Minibinder mutations at the surface of a bacterial cupin domain

The target is a bacterial protein containing a cupin type-2 domain. The site is a largely aromatic and aliphatic stretch of its β-strands, bordered by loops and a helical segment.

Target sequence: MPSEANHPQFIDLSDKIKEDARGLAYFPFLAETELGDRSALLESFHLVSVLPGQVRGNHQHPHKREWLYVFNGEGDFIWQDDQGQRHQRRLAGDRTMVIIPPGIPHALSNDGPQVLYLLAWRLPEVSGKAEPDTVPSPII

Starting binder, 78 residues: NDDDVLTPEQREQLIARARTLVDRFGRDNPGVSDDFLDDAYDEFRDALERTDSILLAVGLFFALVIKLRDAARRARAQ

The predicted pose of the binder on its target:
């Protein structure tokens, strides 16, 4: 059955970084429509840390797509698909970005000794000013 | 277009975020030298002051964090 992908995507950023004598340019997404309103992107753009032994998330964003990039430490990214099945993937601070569709419950678990650091941002994808934009959804 | 223009307030906030990130990263990764961290921050700040684009500003922040990540990996490999 062909259906829209309703799973996180994992994007290798190794080929998305350009550097020359003038400096560094980084454009992880080529289509400008993926970026939407640039001010909204910057407003949601933030750092997240997960201390050793801690879990963050256990929520979903019903109307927004979320991007996550882990750049320190390693941990488990856990999500629940639209059939209620739980999945997980280890994020080890490589150059892998995660893209989370709207409405996907997810969490990050750090059972390692390093602080897990990541960049995150969210952009609206479903029209309207539906509130709330973050909904608790415990999955671990 | 006008929706990509980085304001002075937005620039100032990003610079502050970068300072905070570099300081915390150094604390959590003691194998990475303070001189490297200071240089990485200065490079980011200087580049950010030369752009008025939100998209480029985000790209510069990604470049900073990837530089930090690579330095931490090199330090652990020693």
């Amino acid at each position: 059955m062909p259906s829209e992908a309703n799973h996180p995507q994992f994007i290798d950023l190794s080929d998305k970084i350009k550097e020359d004598a003038r400096g560094l340019a980084y454009f992880p997404f080529l289509a400008e429509t993926e970026l939407g309103d640039r001010s909204a992107l910057l407003e949601s753009f933030h750092l997240v840390s997960v201390l050793p032994g801690q879990v963050r998330g256990n929520h979903q964003h019903p109307h927004k797509r979320e991007w996550l990039y882990v750049f320190n430490g390693e941990g488990d990214f856990i999500w629940q698909d639209d059939q209620g099945q739980r999945h997980q993937r280890r994020l080890a601070g490589d150059r892998t970005m995660v893209i989370i569709p709207p409405g996907i419950p997810h969490a990050l678990s750090n059972d390692g000794p390093q602080v897990l650091y990541l960049l995150a941002w969210r952009l609206p994808e479903v029209s309207g000013k539906a509130e709330p934009d973050t909904v608790p959804s415990p999955i671990i | 277009n006008d929706d990509d223009v980085l304001t002075p307030e937005q620039r100032e906030q990003l610079i502050a975020r970068a300072r905070t990130l570099v300081d915390r990263f150094g604390r959590d990764n003691p194998g990475v030298s303070d001189d490297f961290l200071d240089d990485a921050y200065d490079e980011f700040r200087d580049a950010l002051e030369r752009t008025d684009s939100i998209l480029l500003a985000v790209g510069l922040f990604f470049a900073l964090v990837i530089k930090l990540r690579d330095a931490a990996r090199r330090a652990r490999a020693q």

Helices 1 and 3 of the binder lay across target strand residues including Y26, L47, Y69, F71, Y117, L119 and W121, and reached target R38, L42 and F45 beside them. All structures and outcomes here were computed, with a prediction standing in for any assay. Each candidate was compared with the working design, the best one up to that point.

1. F62→L scored far below the starting design. Binder F62, on helix 3, had rested against target Y26, Y69, L119 and W121, and with leucine no reliable binding pose emerged. Leucine is hydrophobic too, but it probably lacked the broad, flat surface to fill this aromatic pocket.

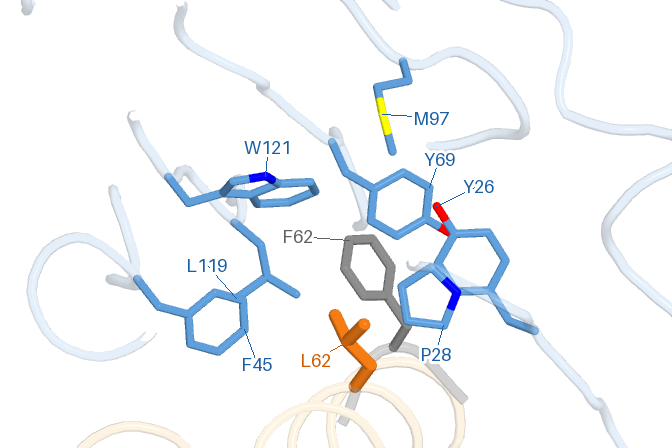
Binder F62→L near target Y26, Y69, L119 and W121, with the old side chain gray, the new one orange and target residues blue. Here and below, any dashes link polar atoms that lie close in one sampled model; some don't hold up in repeat predictions, and the text doesn't count them.

2. N29→K/V65→L brought a large predicted loss, and the complex could not be modelled with confidence. Binder loop residue N29 had hydrogen-bonded to target N72, while V65 on helix 3 had touched target F71. Lysine may have broken the bond or leucine crowded the ring, but the pair cannot be separated.

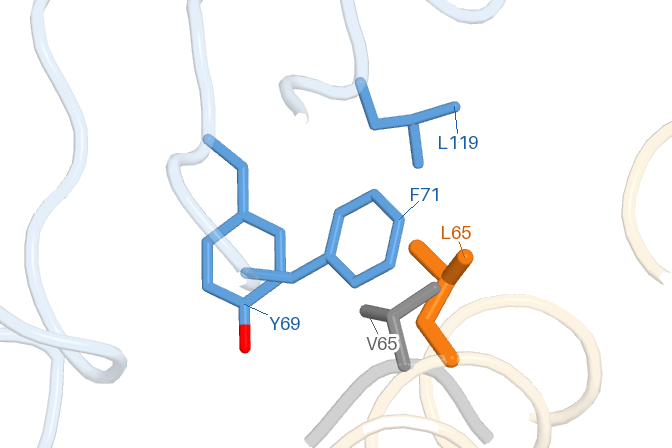
Binder V65→L beside target Y69, F71 and L119.

3. R24→E/F25→W, both on helix 1, came out behind in the prediction. Position 24 only grazed target Y117 with either charge. Binder F25 had lain against target F71, N72 and Y117, whereas tryptophan kept only Y117, and binder R69 lost its hydrogen bond to the backbone of target G93. The larger ring may have fitted poorly, though the charge reversal could also have contributed.

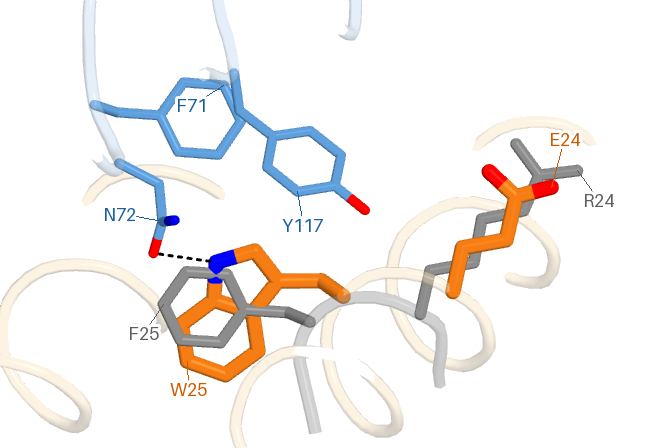
Binder R24→E/F25→W near target F71, N72 and Y117.

4. With Q10→E, computed binding went down. This helix 1 position leaned on target L42 before and after, and no contact was lost that would explain the result. One possibility is that a charge sits less comfortably against leucine than a neutral amide does.

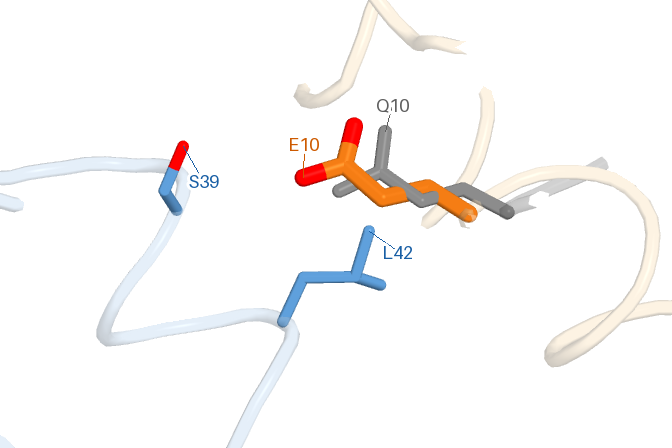
Binder Q10→E beside target S39 and L42.

5. G59→V fell far behind in the prediction and left no dependable pose. Binder G59, on helix 3, had made no consistent contact with the target. A branched side chain may have found no room there, or disturbed the helix, which valine supports poorly.

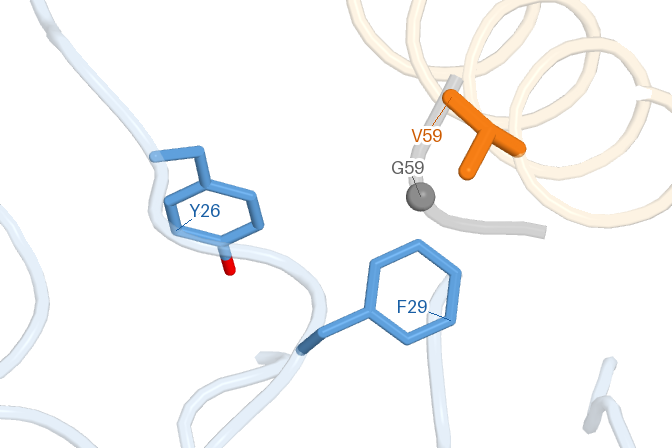
Binder G59→V near target Y26 and F29.

6. I54→E/D70→N sent computed binding sharply down, with the binder's placement uncertain. On helix 3, I54 had nestled against target R38 and L42, and D70 had formed a salt bridge with target R95. One mutation put a charge into a nonpolar contact and the other removed a paired charge, so either could have been costly.

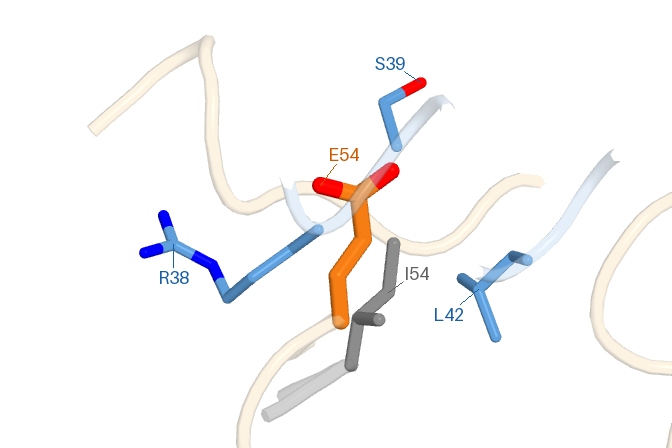
Binder I54→E beside target R38, S39 and L42.

7. D4→S/L21→V scored far below the working design and gave no trustworthy complex. Binder D4, in the N-terminal loop, had paired with the charge of target R38, and L21 on helix 1 had reached target L47 and F71. Serine cannot form a salt bridge and valine has a shorter reach, but their shares of the loss are unknown.

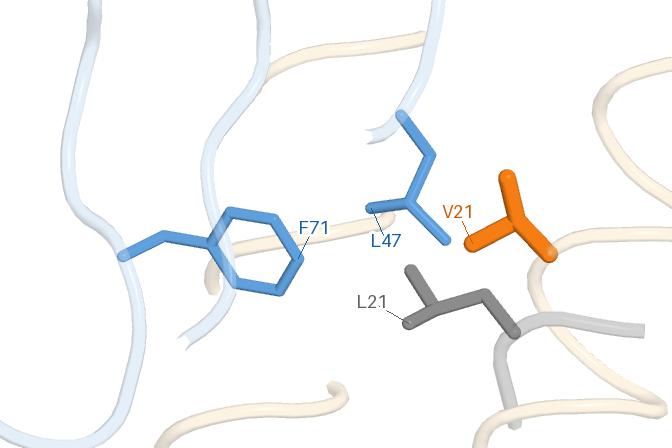
Binder L21→V beside target L47 and F71.

8. F61→Y produced a predicted loss. The helix 3 ring still met target F45 and L119, although binder R69 lost its bond to the target G93 backbone. The added hydroxyl was probably ill suited to such nonpolar neighbors.

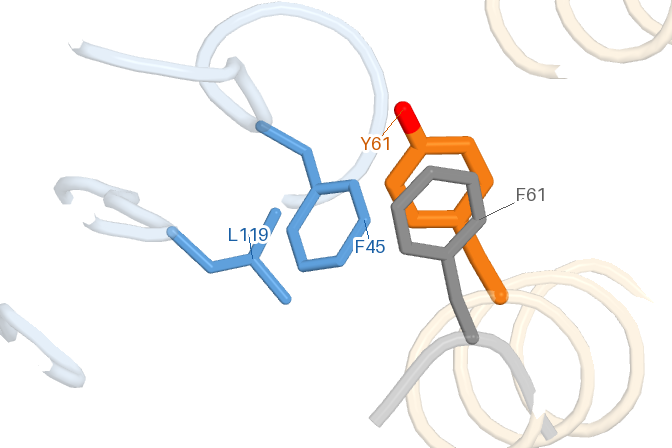
Binder F61→Y with target F45 and L119.

9. For D70→Y the predicted loss was large, and no pose was convincing. Tyrosine removed the carboxylate through which helix 3 had paired with target R95. Both the missing charge and the added bulk may have mattered.

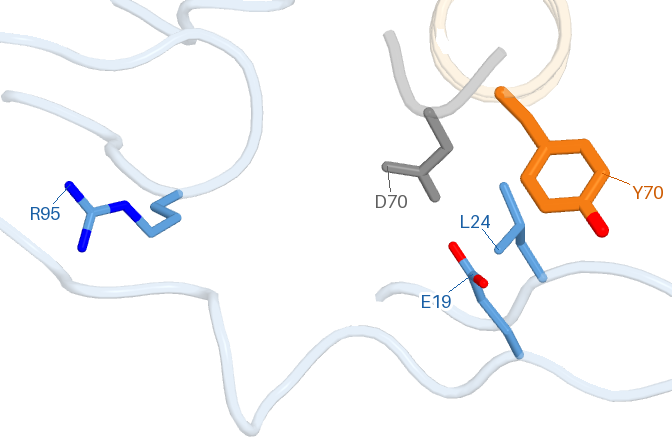
Binder D70→Y near target E19, L24 and R95.

10. D3→P/V65→I came out far behind in the prediction, without a reliable pose. Binder loop residue D3 had only brushed target R38 and S39, while V65 had sat against target F71. Proline restricts the backbone and isoleucine adds bulk, and this candidate could not distinguish the two effects.

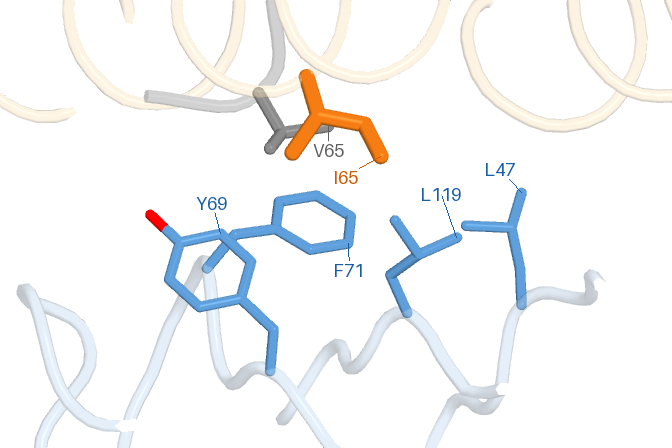
Binder V65→I among target L47, Y69, F71 and L119.

11. V65→I alone scored below the working design. Isoleucine kept target F71 and also reached L119, while the backbone hydrogen bond from binder R69 moved from target G93 to D94. Extra bulk may have nudged helix 3 out of place. The loss was smaller than in candidate 10, suggesting that proline had added to it there.

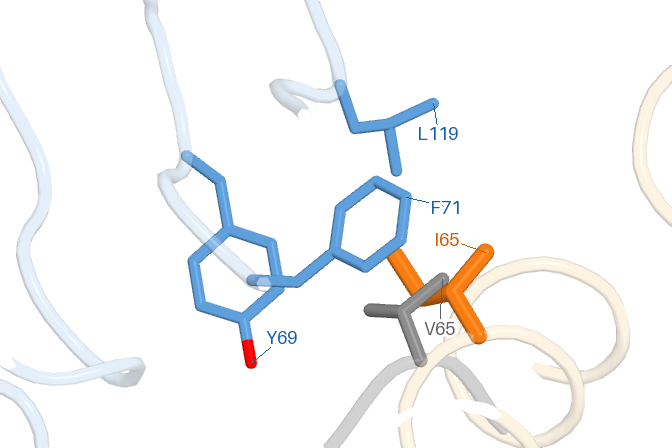
Binder V65→I beside target Y69, F71 and L119.

12. Computed binding dropped steeply with F25→Q, and the binder found no well-defined position. The helix 1 phenylalanine had covered target F71, N72 and Y117. A flexible, polar glutamine was probably a poor replacement against those aromatic rings.

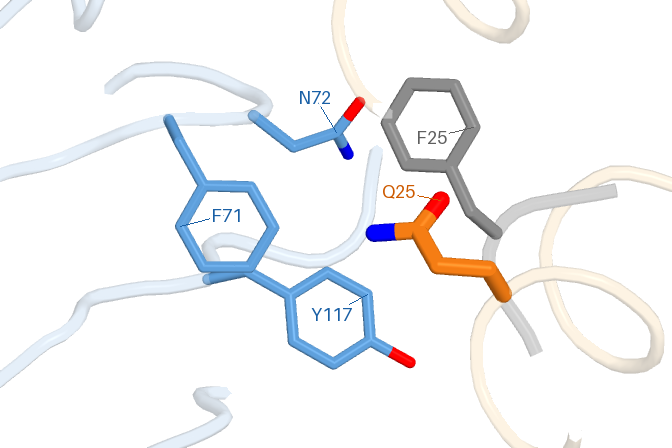
Binder F25→Q near target F71, N72 and Y117.

13. L60→D/V65→A, both on helix 3, came out ahead in the prediction. Neither residue at position 60 engaged the target consistently, and alanine at 65 still touched target F71. Binder D28 gained packing on target Y117 and F62 on target F45, while V58 left target L41 and R69 lost its G93 bond. A smaller residue may have let the helix settle better, although D60 could share the credit. This candidate became the working design.

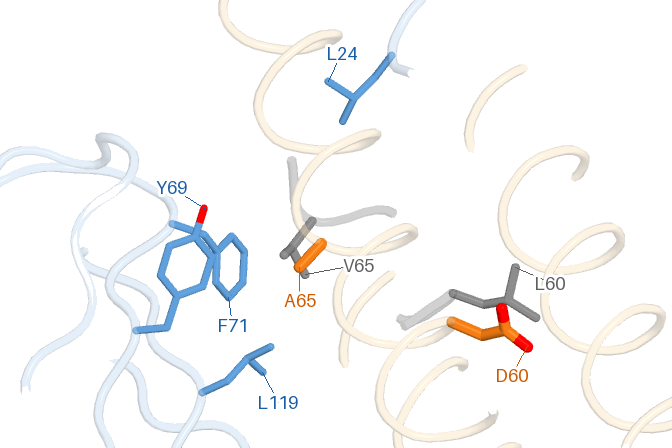
Binder L60→D/V65→A, with target L24, Y69, F71 and L119.

14. I66→V/R69→K scored below the new working design. On helix 3, I66 had contacted target I17 and L24, whereas valine only skimmed target A25 and Y69. Lysine kept arginine's contact with target F71 and added D94. The shortened hydrophobic reach at 66 is a plausible cause, but it was not tested alone.

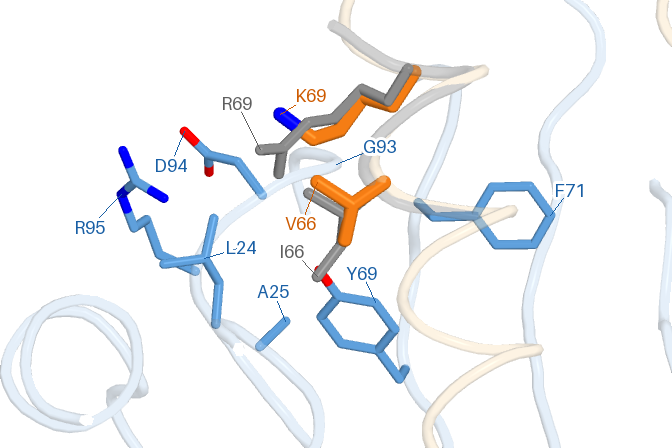
Binder I66→V/R69→K near target L24, A25, Y69, F71 and D94.

15. D3→L/A72→Q gave a large predicted loss. Binder position 3 stayed in glancing contact with the target around R38 and S39. At binder position 72, glutamine brushed target N72, as alanine had, and also Q114. Binder L21 lost contact with target Y117, but these modest shifts do not explain so large a drop.

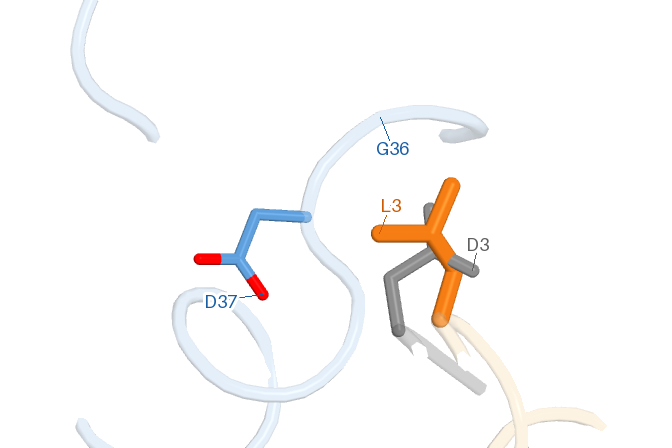
Binder D3→L near target G36 and D37.

16. F62→L, now in the D60/A65 background, came out behind in the prediction. Leucine kept target Y69 and L119 and gained F27, but gave up Y26, F45 and W121. Binder L55 also shifted from target L35 to A31. Losses in both backgrounds suggest that the pocket prefers the aromatic ring.

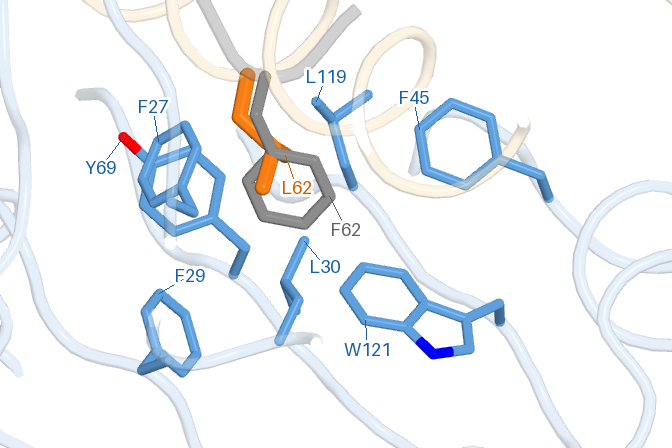
Binder F62→L among target F27, F45, Y69, L119 and W121.

17. With A65→G, computed binding went far down. Glycine scarcely reached target F71, and binder L21 and R24 lost their packing and backbone hydrogen bond, respectively, with target Y117. Position 65 therefore seemed to need a small side chain, with alanine's methyl group both meeting F71 and steadying the helix.

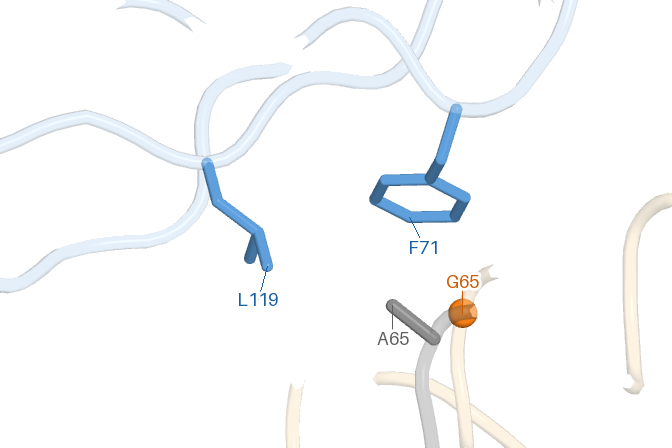
Binder A65→G beside target F71 and L119.

18. R17→M yielded a large predicted gain. On helix 1, arginine had hydrogen-bonded to the backbone of target L42 and F45, whereas methionine lay against target F45 and H46. Binder F62 picked up target M97, and F25 lost target F71. A flexible nonpolar chain probably suited this edge of the hydrophobic surface better than a charged group that is costly to strip of water. The mutation was kept.

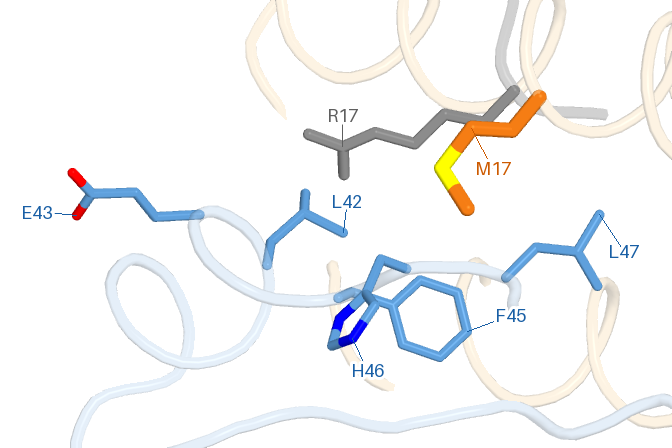
Binder R17→M near target L42, F45 and H46.

Candidate 18 was the best design overall. It carried R17→M/L60→D/V65→A and scored far above the start, with a confidently predicted interface.

Final binder: NDDDVLTPEQREQLIAMARTLVDRFGRDNPGVSDDFLDDAYDEFRDALERTDSILLAVGDFFALAIKLRDAARRARAQ

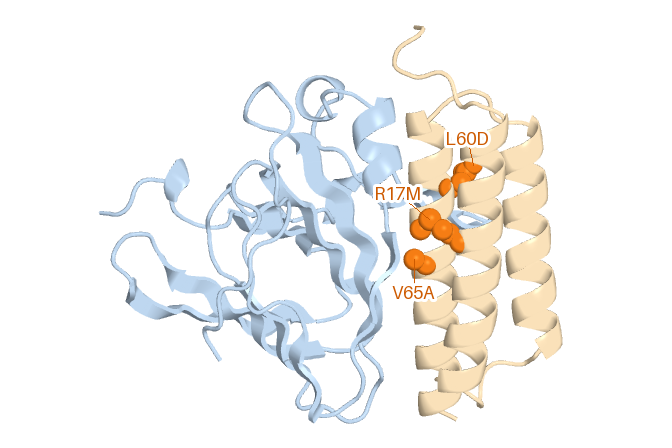
The final complex, with the target pale blue, the binder pale orange and side chains that differ from the start as orange spheres.

For this target, the predictions favor a closely fitted nonpolar face on binder helices 1 and 3. Phenylalanine suits binder position 62 in the pocket of target Y26, Y69, L119 and W121, position 61 against target F45 and L119, and position 25 against target Y117. Methionine suits position 17, beside target F45 and H46. Position 65 favors a small side chain against target F71, with alanine in the best design and predicted losses for both isoleucine and glycine. Binder L21, I54 and I66 are reasonable to keep, although they were changed only in pairs.

Around the rim, the predictions favor neutral Q10 over glutamate, and the best design retains the salt bridge from binder D4 to target R38. Aspartate is preferred to tyrosine at binder position 70, although its salt bridge to target R95 was absent from the final model. The changes to avoid are valine at 59, a hydroxyl on the ring at 61, and the replacement of the rings at 25 and 62 with polar or smaller side chains.